Designing a minibinder against a bacteriocin from Brevibacterium aurantiacum

Our target today is a bacteriocin from Brevibacterium aurantiacum, and the binder is a minibinder of 87 residues. Every structure and every effect on binding I describe is a computational prediction; none of it has been measured.

The target's sequence: MQDEATGEGFTTQAKKSPGGGTWNFGSEKVTTKAGKQKKCYSHYFHRTKRHSGSAIIGSVNVTKTASKGKWANANAYGKRSQTCKTKWSANA

The starting binder's sequence: SALKKALEGVSDSQIPILKPILKALKKVEKGIKKEYKKAVKAAVEAAAASGSQDQADAQSNPAVQALQKTLDTLAVDIDDIEDVIAR

Folding the sequences together gives this model.
């Protein structure tokens, strides 16, 4: 019985996910050695295609690419006043 | 911000007044986060159903954008109040 907590926001079902994958994205408050920050995350998984996720906050743009069957986990950190933008791609 | 400027005038004896305000704002933030998660889920499901291209972005949805803006404002306000209380 799987009982996985989603402490980083939410996950979507594969059948209802964009591009045929599973996309977990959002933002959350974190405290790092740099102080109070916002973690902007875009985590995208695709079983059959090479894929990517992007997390963009302020001037920071992190894109991670992964092979099929692995998570592409992009995380970017910025100010809590900044807007987190997230993207996915299943176009390999 | 107006809140940050108003907080600059708060004396140490006035800090206890901020604590219930902070608690109330955190409760509001929690409720807005729940609505945000629901709106994002709906936007992602709608994009998938429409056959959207690979770079579809749930954050283009107006409801998601409005909730995001509210959460961004709340996060800053809560941080500012917490900083004053912790000084």

The first variant carried two substitutions, V44T on helix 2 and I78T on helix 3. Together they are predicted to improve binding, so both were carried forward. In the starting design, Val44 packed against the target's Thr12, Pro18, Trp23 and Phe25; Thr44 sat on Pro18 and Trp88 instead, in a shifted pose. Ile78 had only grazed the target's Lys29, while Thr78 hydrogen-bonded to it. A likely reason is that threonine's hydroxyl can pair with a lysine and isoleucine's hydrocarbon side chain cannot, though the two changes were never separated.

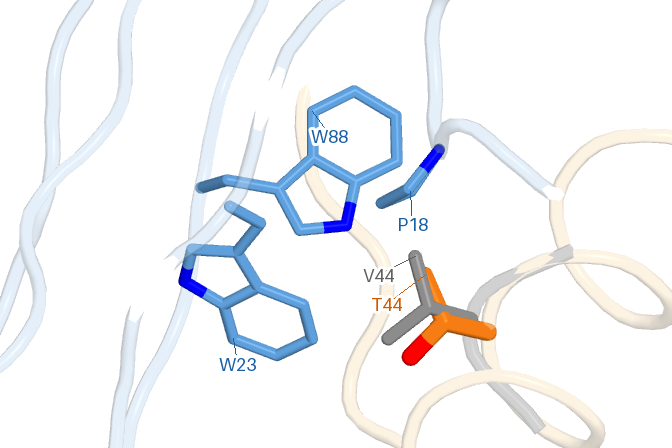
V44T, with the old binder laid onto the new pose, near target residues Pro18, Trp23 and Trp88; the old side chain is gray, the new one orange and the target blue. In every panel, a dashed line is a polar contact in that particular model; the text counts only contacts that most of the models share.

Next came K41E on helix 2, Q55G in the loop and D83T on helix 3. The trio is expected to hurt binding, and the current lead stayed as it was. Residue 41 still packed on the target's Phe25 after the change, and Gly55 even gained a backbone-to-backbone hydrogen bond with Trp88. Asp83, however, had formed a salt bridge with the target's Lys36, and Thr83 only grazed that lysine. Losing that charge pair may explain the drop, since threonine is uncharged.

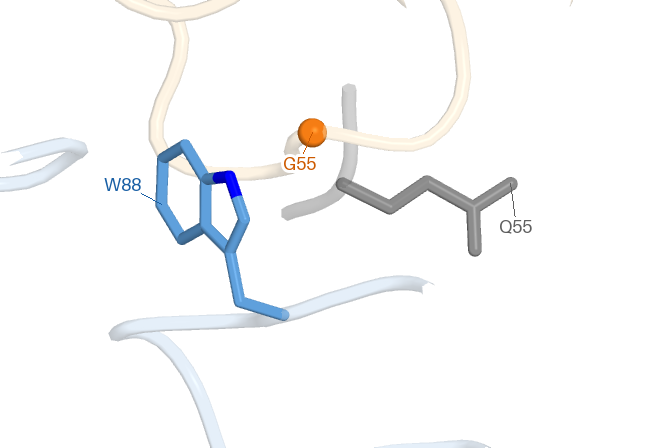
Q55G beside the target's Trp88, with the old binder laid onto the new pose.

The following variant combined D54E in the loop with Q68I and A75V on helix 3. By the model it is less likely to bind than the current lead, so none of the three was kept. Asp54 had packed on the target's Asn91, whereas Glu54 only brushed Trp88. Gln68 had rested on Thr83, and Ile68 hardly met it. At position 75, a backbone hydrogen bond to Lys29 gave way to side-chain packing on Lys29 and Arg80. Perhaps the oily isoleucine suited polar Thr83 less well than glutamine did, but the trio cannot be untangled.

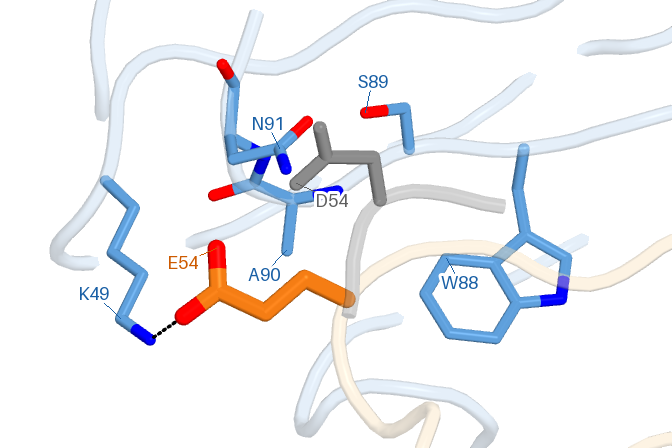
D54E among target residues Lys49, Trp88, Ser89, Ala90 and Asn91.

Then T44F on helix 2 was paired with D72Q on helix 3. Computed binding went down, and the lead was unchanged. Phe44 did find aromatic company, packing on the target's Trp23 and Phe25 as well as Pro18, but the pose shifted and the binder's Lys37 lost its packing on Phe25. Asp72 had held a salt bridge with Lys38 and a hydrogen bond to Thr83; Gln72 kept only the hydrogen bond. The simplest inference is that neutral glutamine cannot replace the charge facing Lys38.

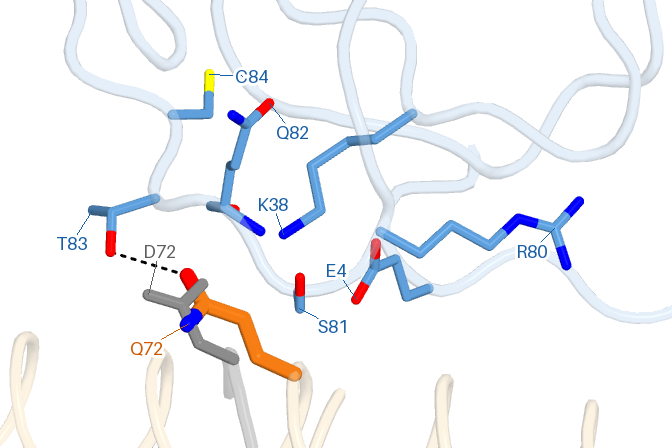
D72Q near target residues Lys38, Arg80, Ser81, Gln82, Thr83 and Cys84.

Two loop substitutions followed, Q55W and Q59G. The pair is predicted to be damaging, and it was dropped. Gln55 had only light contact with the target's Lys87, Trp88 and Ser89, while Gln59 packed on Lys85. The model did not settle on a reliable placement for this variant, so its new contacts cannot be read. One plausible factor is that glycine has no side chain with which to cover Lys85.

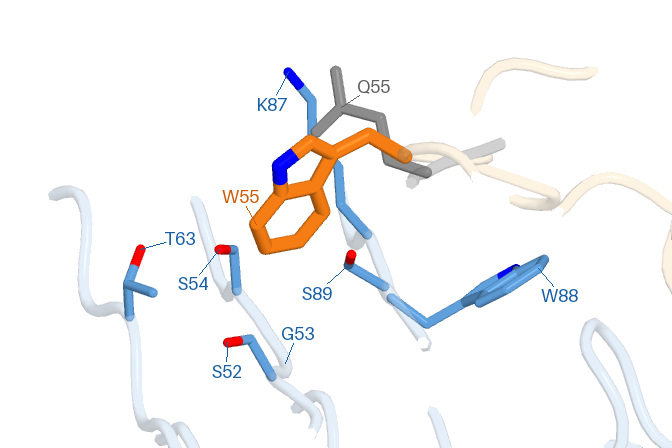
Q55W near target residues Lys87, Trp88 and Ser89.

Back on helix 2, the next variant joined Y36E to K41E. It is more likely to bind, by the model, and both glutamates entered the current lead. The contacts say little about why: Tyr36 had merely grazed Phe25 and Cys84, and Glu36 made no steady contact at all. Lys41 gave up its packing on Phe25, and Glu41 just brushed Lys15. Since this target is rich in lysine, swapping a positive charge for a negative one at position 41 may have eased repulsion. K41E had also appeared in the losing trio with Q55G and D83T, so its own effect remains open.

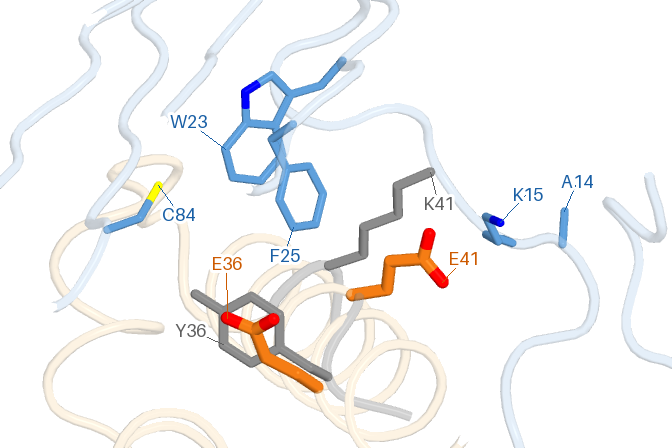
K41E and Y36E near target residues Ala14, Lys15, Trp23, Phe25 and Cys84.

A single substitution came next, Q59N in the loop. On its own, it is predicted to be advantageous, and it was carried forward. Gln59 had packed on the target's Lys85. Asn59 kept that packing and added a side-chain hydrogen bond to the backbone of Thr86. Asparagine has the same amide group as glutamine on a shorter side chain, which may fit this spot better.

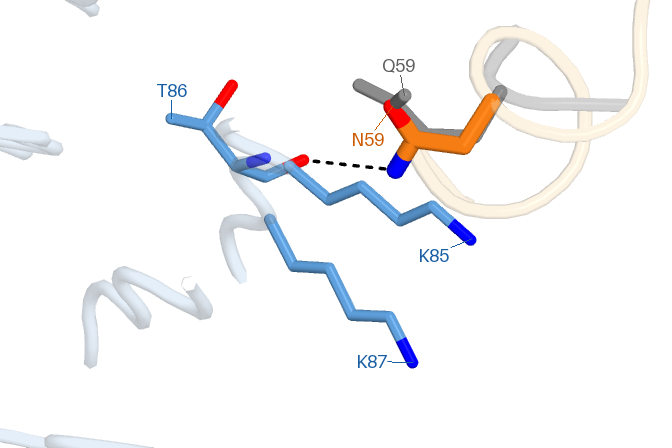
Q59N beside target residues Lys85, Thr86 and Lys87.

The loop was changed again with Q53M and Q55K. This variant is expected to hurt binding, and the lead kept both glutamines. Gln55 had by now packed on the target's Trp23, Lys87 and Trp88 and hydrogen-bonded to the backbone of Thr86; Lys55 had no steady contact. Met53 touched Trp88 as faintly as Gln53 had. Placing a lysine near Lys87 could cost something through like charges, but the pair alone cannot show which change mattered.

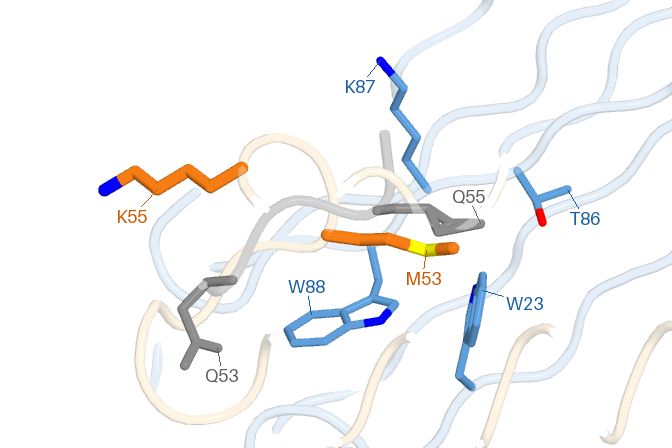
Q55K and Q53M near target residues Trp23, Thr86, Lys87 and Trp88, with the old binder laid onto the new pose.

On helix 2, K37G and E41D were tried together. Computed binding fell by a wide margin, and neither was kept. Lys37 had packed on the target's Phe25 and hydrogen-bonded to its backbone; Gly37 reached nothing steadily. Asp41 moved from Phe25 to Lys16, still an acid beside a base. The larger loss is therefore more likely to lie at position 37, where glycine has no side chain to offer, though that is an inference from a pair.

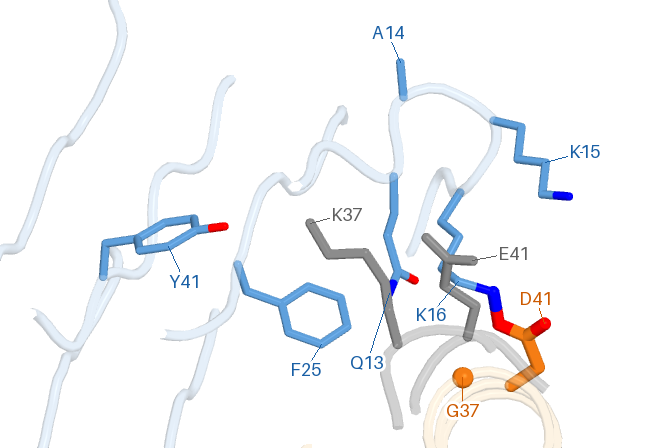
E41D and K37G near target residues Ala14, Lys15, Lys16 and Phe25.

The next variant held Q53M alone. It is predicted to impair binding, so Gln53 stayed. This isolates the substitution from Q55K, and shows that methionine at 53 is enough to lower the prediction. The contacts hardly account for it: Gln53 had only skimmed the target's Gly19 and Trp88, and Met53 had no steady contact.

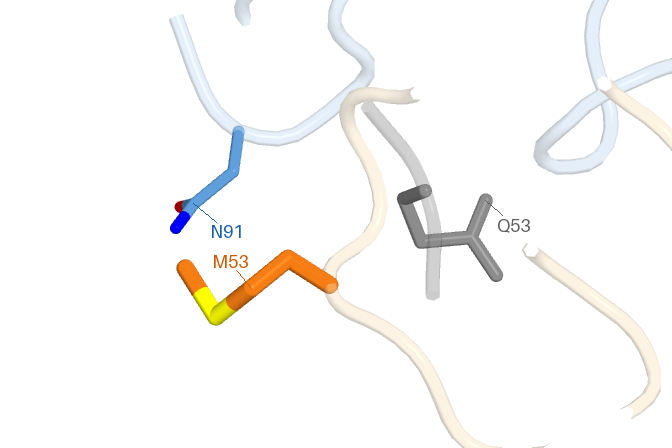
Q53M near the target's Asn91, with the old binder laid onto the new pose.

E41L, N59Q and Q68Y were then combined. The trio is predicted to be strongly damaging, and the lead did not change. Leu41 lost the packing on the target's Phe25, and Tyr68 lost the packing on Thr83. Gln59 no longer packed on Lys85 or bonded to the Thr86 backbone, and the pose shifted. The return to glutamine at 59 undoes the one substitution already seen to help by itself, which probably contributed.

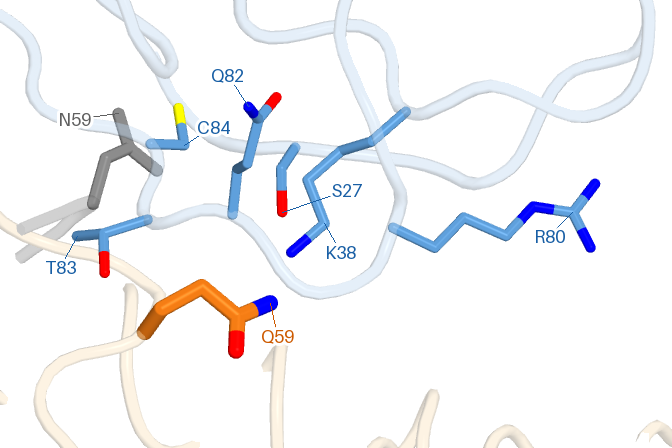
N59Q near target residues Ser27, Lys38, Arg80, Gln82, Thr83 and Cys84, with the old binder laid onto the new pose.

The next pair was E41K on helix 2 and D54G in the loop. It is far less likely to bind, by the model, and was set aside. Glu41 had packed on the target's Phe25, and Lys41 found no steady partner. Gly54 gained a backbone-to-backbone hydrogen bond with Trp88, yet the pose shifted and the binder's Glu45 lost its salt bridge with Lys16. Two negative charges were lost against a basic target, which may be the common thread.

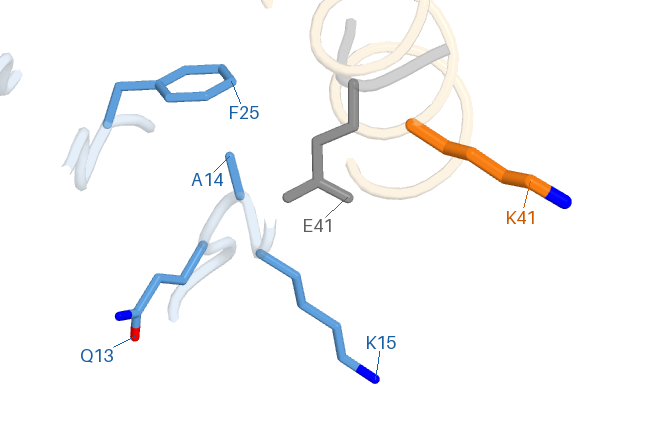
E41K near target residues Gln13, Ala14, Lys15 and Phe25.

V40T on helix 2 was tested with N59A in the loop. The pair is expected to hurt binding badly, so Val40 and Asn59 remained. Thr40 still packed on the target's Trp23 and Phe25, just as valine had. Ala59 lost both the packing on Lys85 and the hydrogen bond to the backbone of Thr86. Alanine has no polar side chain to make that bond, so position 59 is the likelier source of the trouble, although the pose also shifted.

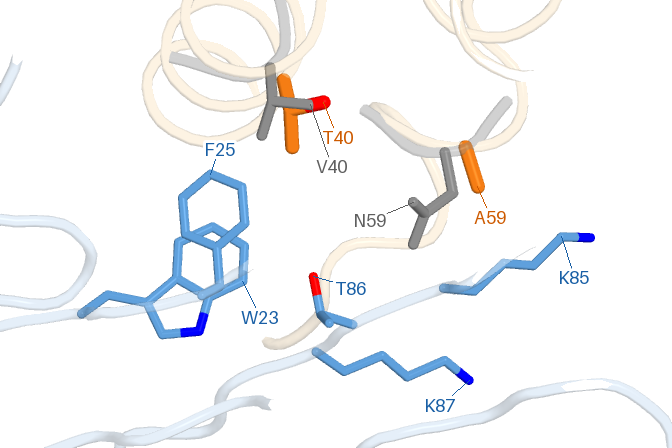
V40T and N59A near target residues Trp23, Phe25, Lys85, Thr86 and Lys87.

Three substitutions came together next: E36Y on helix 2, with Q55K and A58V in the loop. This variant is predicted to improve binding, and all three joined the current lead. Tyr36, now restored, packed on the target's Phe25, a contact between two aromatic rings that glutamate cannot make. Lys55 traded Gln55's several contacts for packing on Ser89, and Val58, like Ala58, had no steady contact. Nearby, the binder's Asp57 gained a salt bridge with Lys87. Which change deserves the credit is unknown.

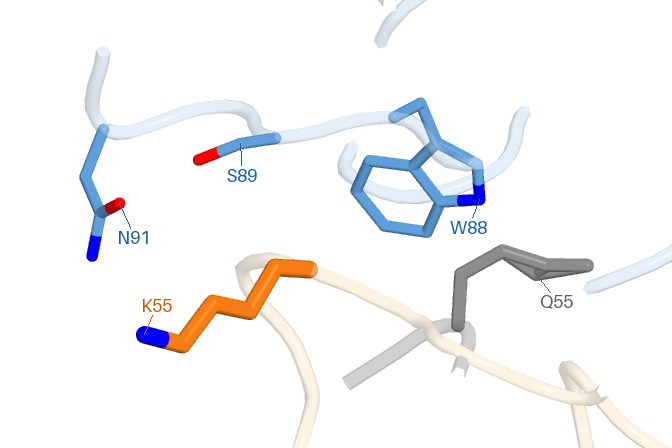
Q55K near target residues Trp88, Ser89 and Asn91, with the old binder laid onto the new pose.

K33Y and Y36D, both on helix 2, made up the next variant. It is predicted to be strongly damaging, and the lead stood. Lys33 had only skimmed the target's Ser27, while Tyr36 packed on Phe25. No trustworthy pose emerged for the variant. Aspartate cannot supply an aromatic ring for Phe25, which may matter here, even though Glu36 had been acceptable earlier alongside K41E.

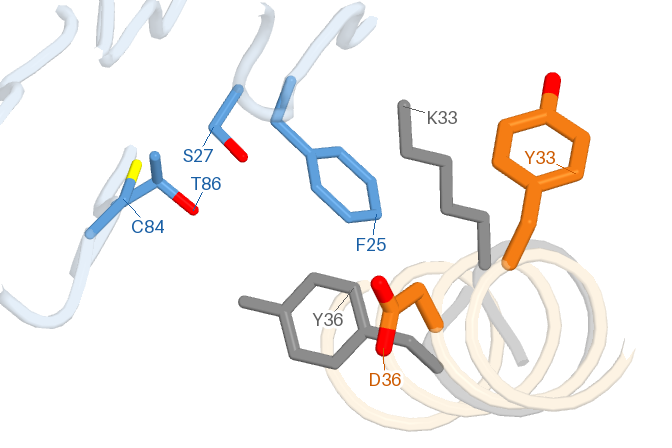
Y36D and K33Y near target residues Phe25, Ser27, Cys84 and Thr86, with the variant laid onto the earlier design's pose.

K33Q was then joined to D54K. Computed binding dropped sharply, and neither was adopted. Asp54 in the lead formed a salt bridge with the target's Lys49 and a backbone-to-backbone hydrogen bond with Ala90. Lys54 kept neither and just brushed Trp88, while Asp57 lost its salt bridge with Lys87. Putting a positive charge where an acid had faced Lys49 probably explains much of this.

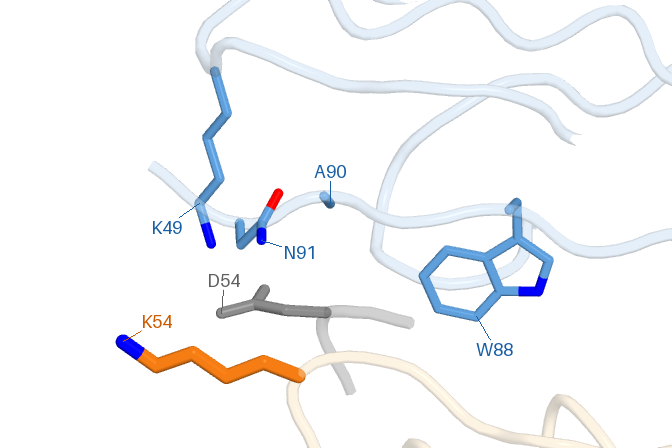
D54K near target residues Lys49, Trp88, Ala90 and Asn91.

D57A and N59G, both in the loop, followed. The pair is far less likely to bind, by the model, and was not kept. Asp57 had its salt bridge with the target's Lys87, and Asn59 its packing on Lys85 and hydrogen bond to the Thr86 backbone. The variant's pose is unreliable, but neither alanine nor glycine has a side chain able to make those polar contacts.

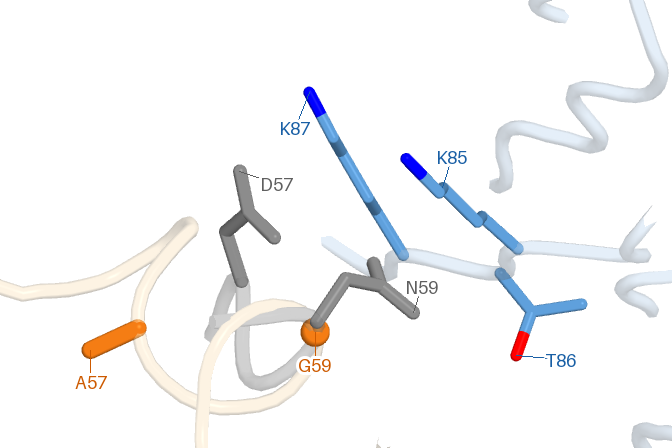
N59G and D57A near target residues Lys85, Thr86 and Lys87, with the variant laid onto the earlier design's pose.

Next were Q53L in the loop and D72Q on helix 3. They are predicted to be heavily damaging together, leaving the lead intact. Gln53 made only faint contact, but Asp72 held a salt bridge with the target's Lys38 and both bonded to and packed on Thr83. Again no dependable pose was found. Loss of the negative charge at 72 is a reasonable suspect, as it was when D72Q accompanied T44F.

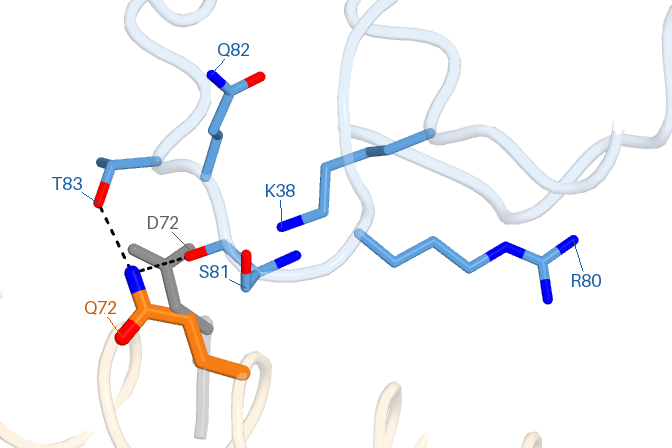
D72Q near target residues Lys38, Arg80, Ser81, Gln82 and Thr83.

The last variant paired A56R in the loop with D72L on helix 3. Binding is predicted to be greatly impaired, and the lead held. Ala56 had packed on the target's Trp88 and shared a backbone-to-backbone hydrogen bond with it, and Asp72 had the contacts just described. The model gave no clear placement for the variant. Leucine can neither pair with Lys38 nor hydrogen-bond to Thr83 through its side chain, and the bulky, charged arginine may also have disturbed the loop.

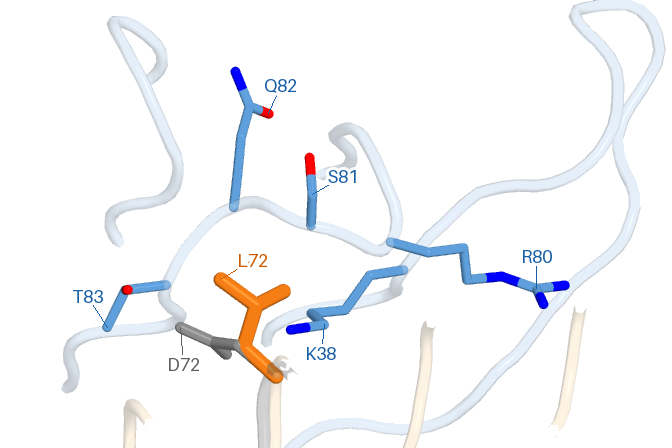
D72L near target residues Lys38, Arg80, Ser81, Gln82 and Thr83, with the variant laid onto the earlier design's pose.

The best design overall is therefore the variant that brought in E36Y, Q55K and A58V. Relative to the start it carries K41E, V44T, Q55K, A58V, Q59N and I78T, with Tyr36 back in place, and it is predicted to be far more likely to bind than the starting design.

The final binder's sequence: SALKKALEGVSDSQIPILKPILKALKKVEKGIKKEYKKAVEAATEAAAASGSQDKADVNSNPAVQALQKTLDTLAVDTDDIEDVIAR

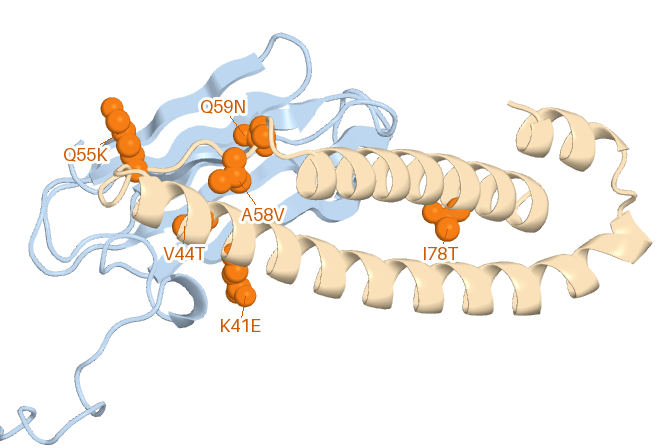
The whole final complex, with the target in pale blue, the binder in pale orange and the side chains that differ from the start as orange spheres.

What, then, does this target want from a binder? The predictions favor acids facing its many lysines and arginines. On helix 3, Asp72 pairs with Lys38, Asp79 with Lys29 and Arg80, and Asp83 with Lys36; in the loop, Asp54 pairs with Lys49 and Asp57 with Lys87. Every variant that replaced Asp72, Asp83 or Asp57 did worse, as did every one that changed Asp54, even to glutamate, though always with other changes alongside.

The clearest single lesson is at position 59, where a short amide, asparagine, is favored for packing on Lys85 and bonding to the Thr86 backbone. Glutamine was predicted to be weaker there when compared directly, and variants with glycine or alanine also fell. Position 53 should keep its glutamine, for reasons the contacts do not reveal.

Helix 2 needs to cover Trp23, Phe25 and Trp88. Val40, Lys37, Tyr36 and Thr44 do this in the final design, and removing the Lys37 side chain came with a large predicted loss. Tyr36 looks useful but not essential, since Glu36 was once part of a gain. Glutamate at 41 is a reasonable choice, but its evidence is mixed. Small Ala56 is best left beside Trp88, and Thr78 is worth keeping for its bond to Lys29. What to avoid, as far as these predictions go, is giving up acids that face the target's basic residues, trimming away side chains that touch it, and adding bulk to the loop.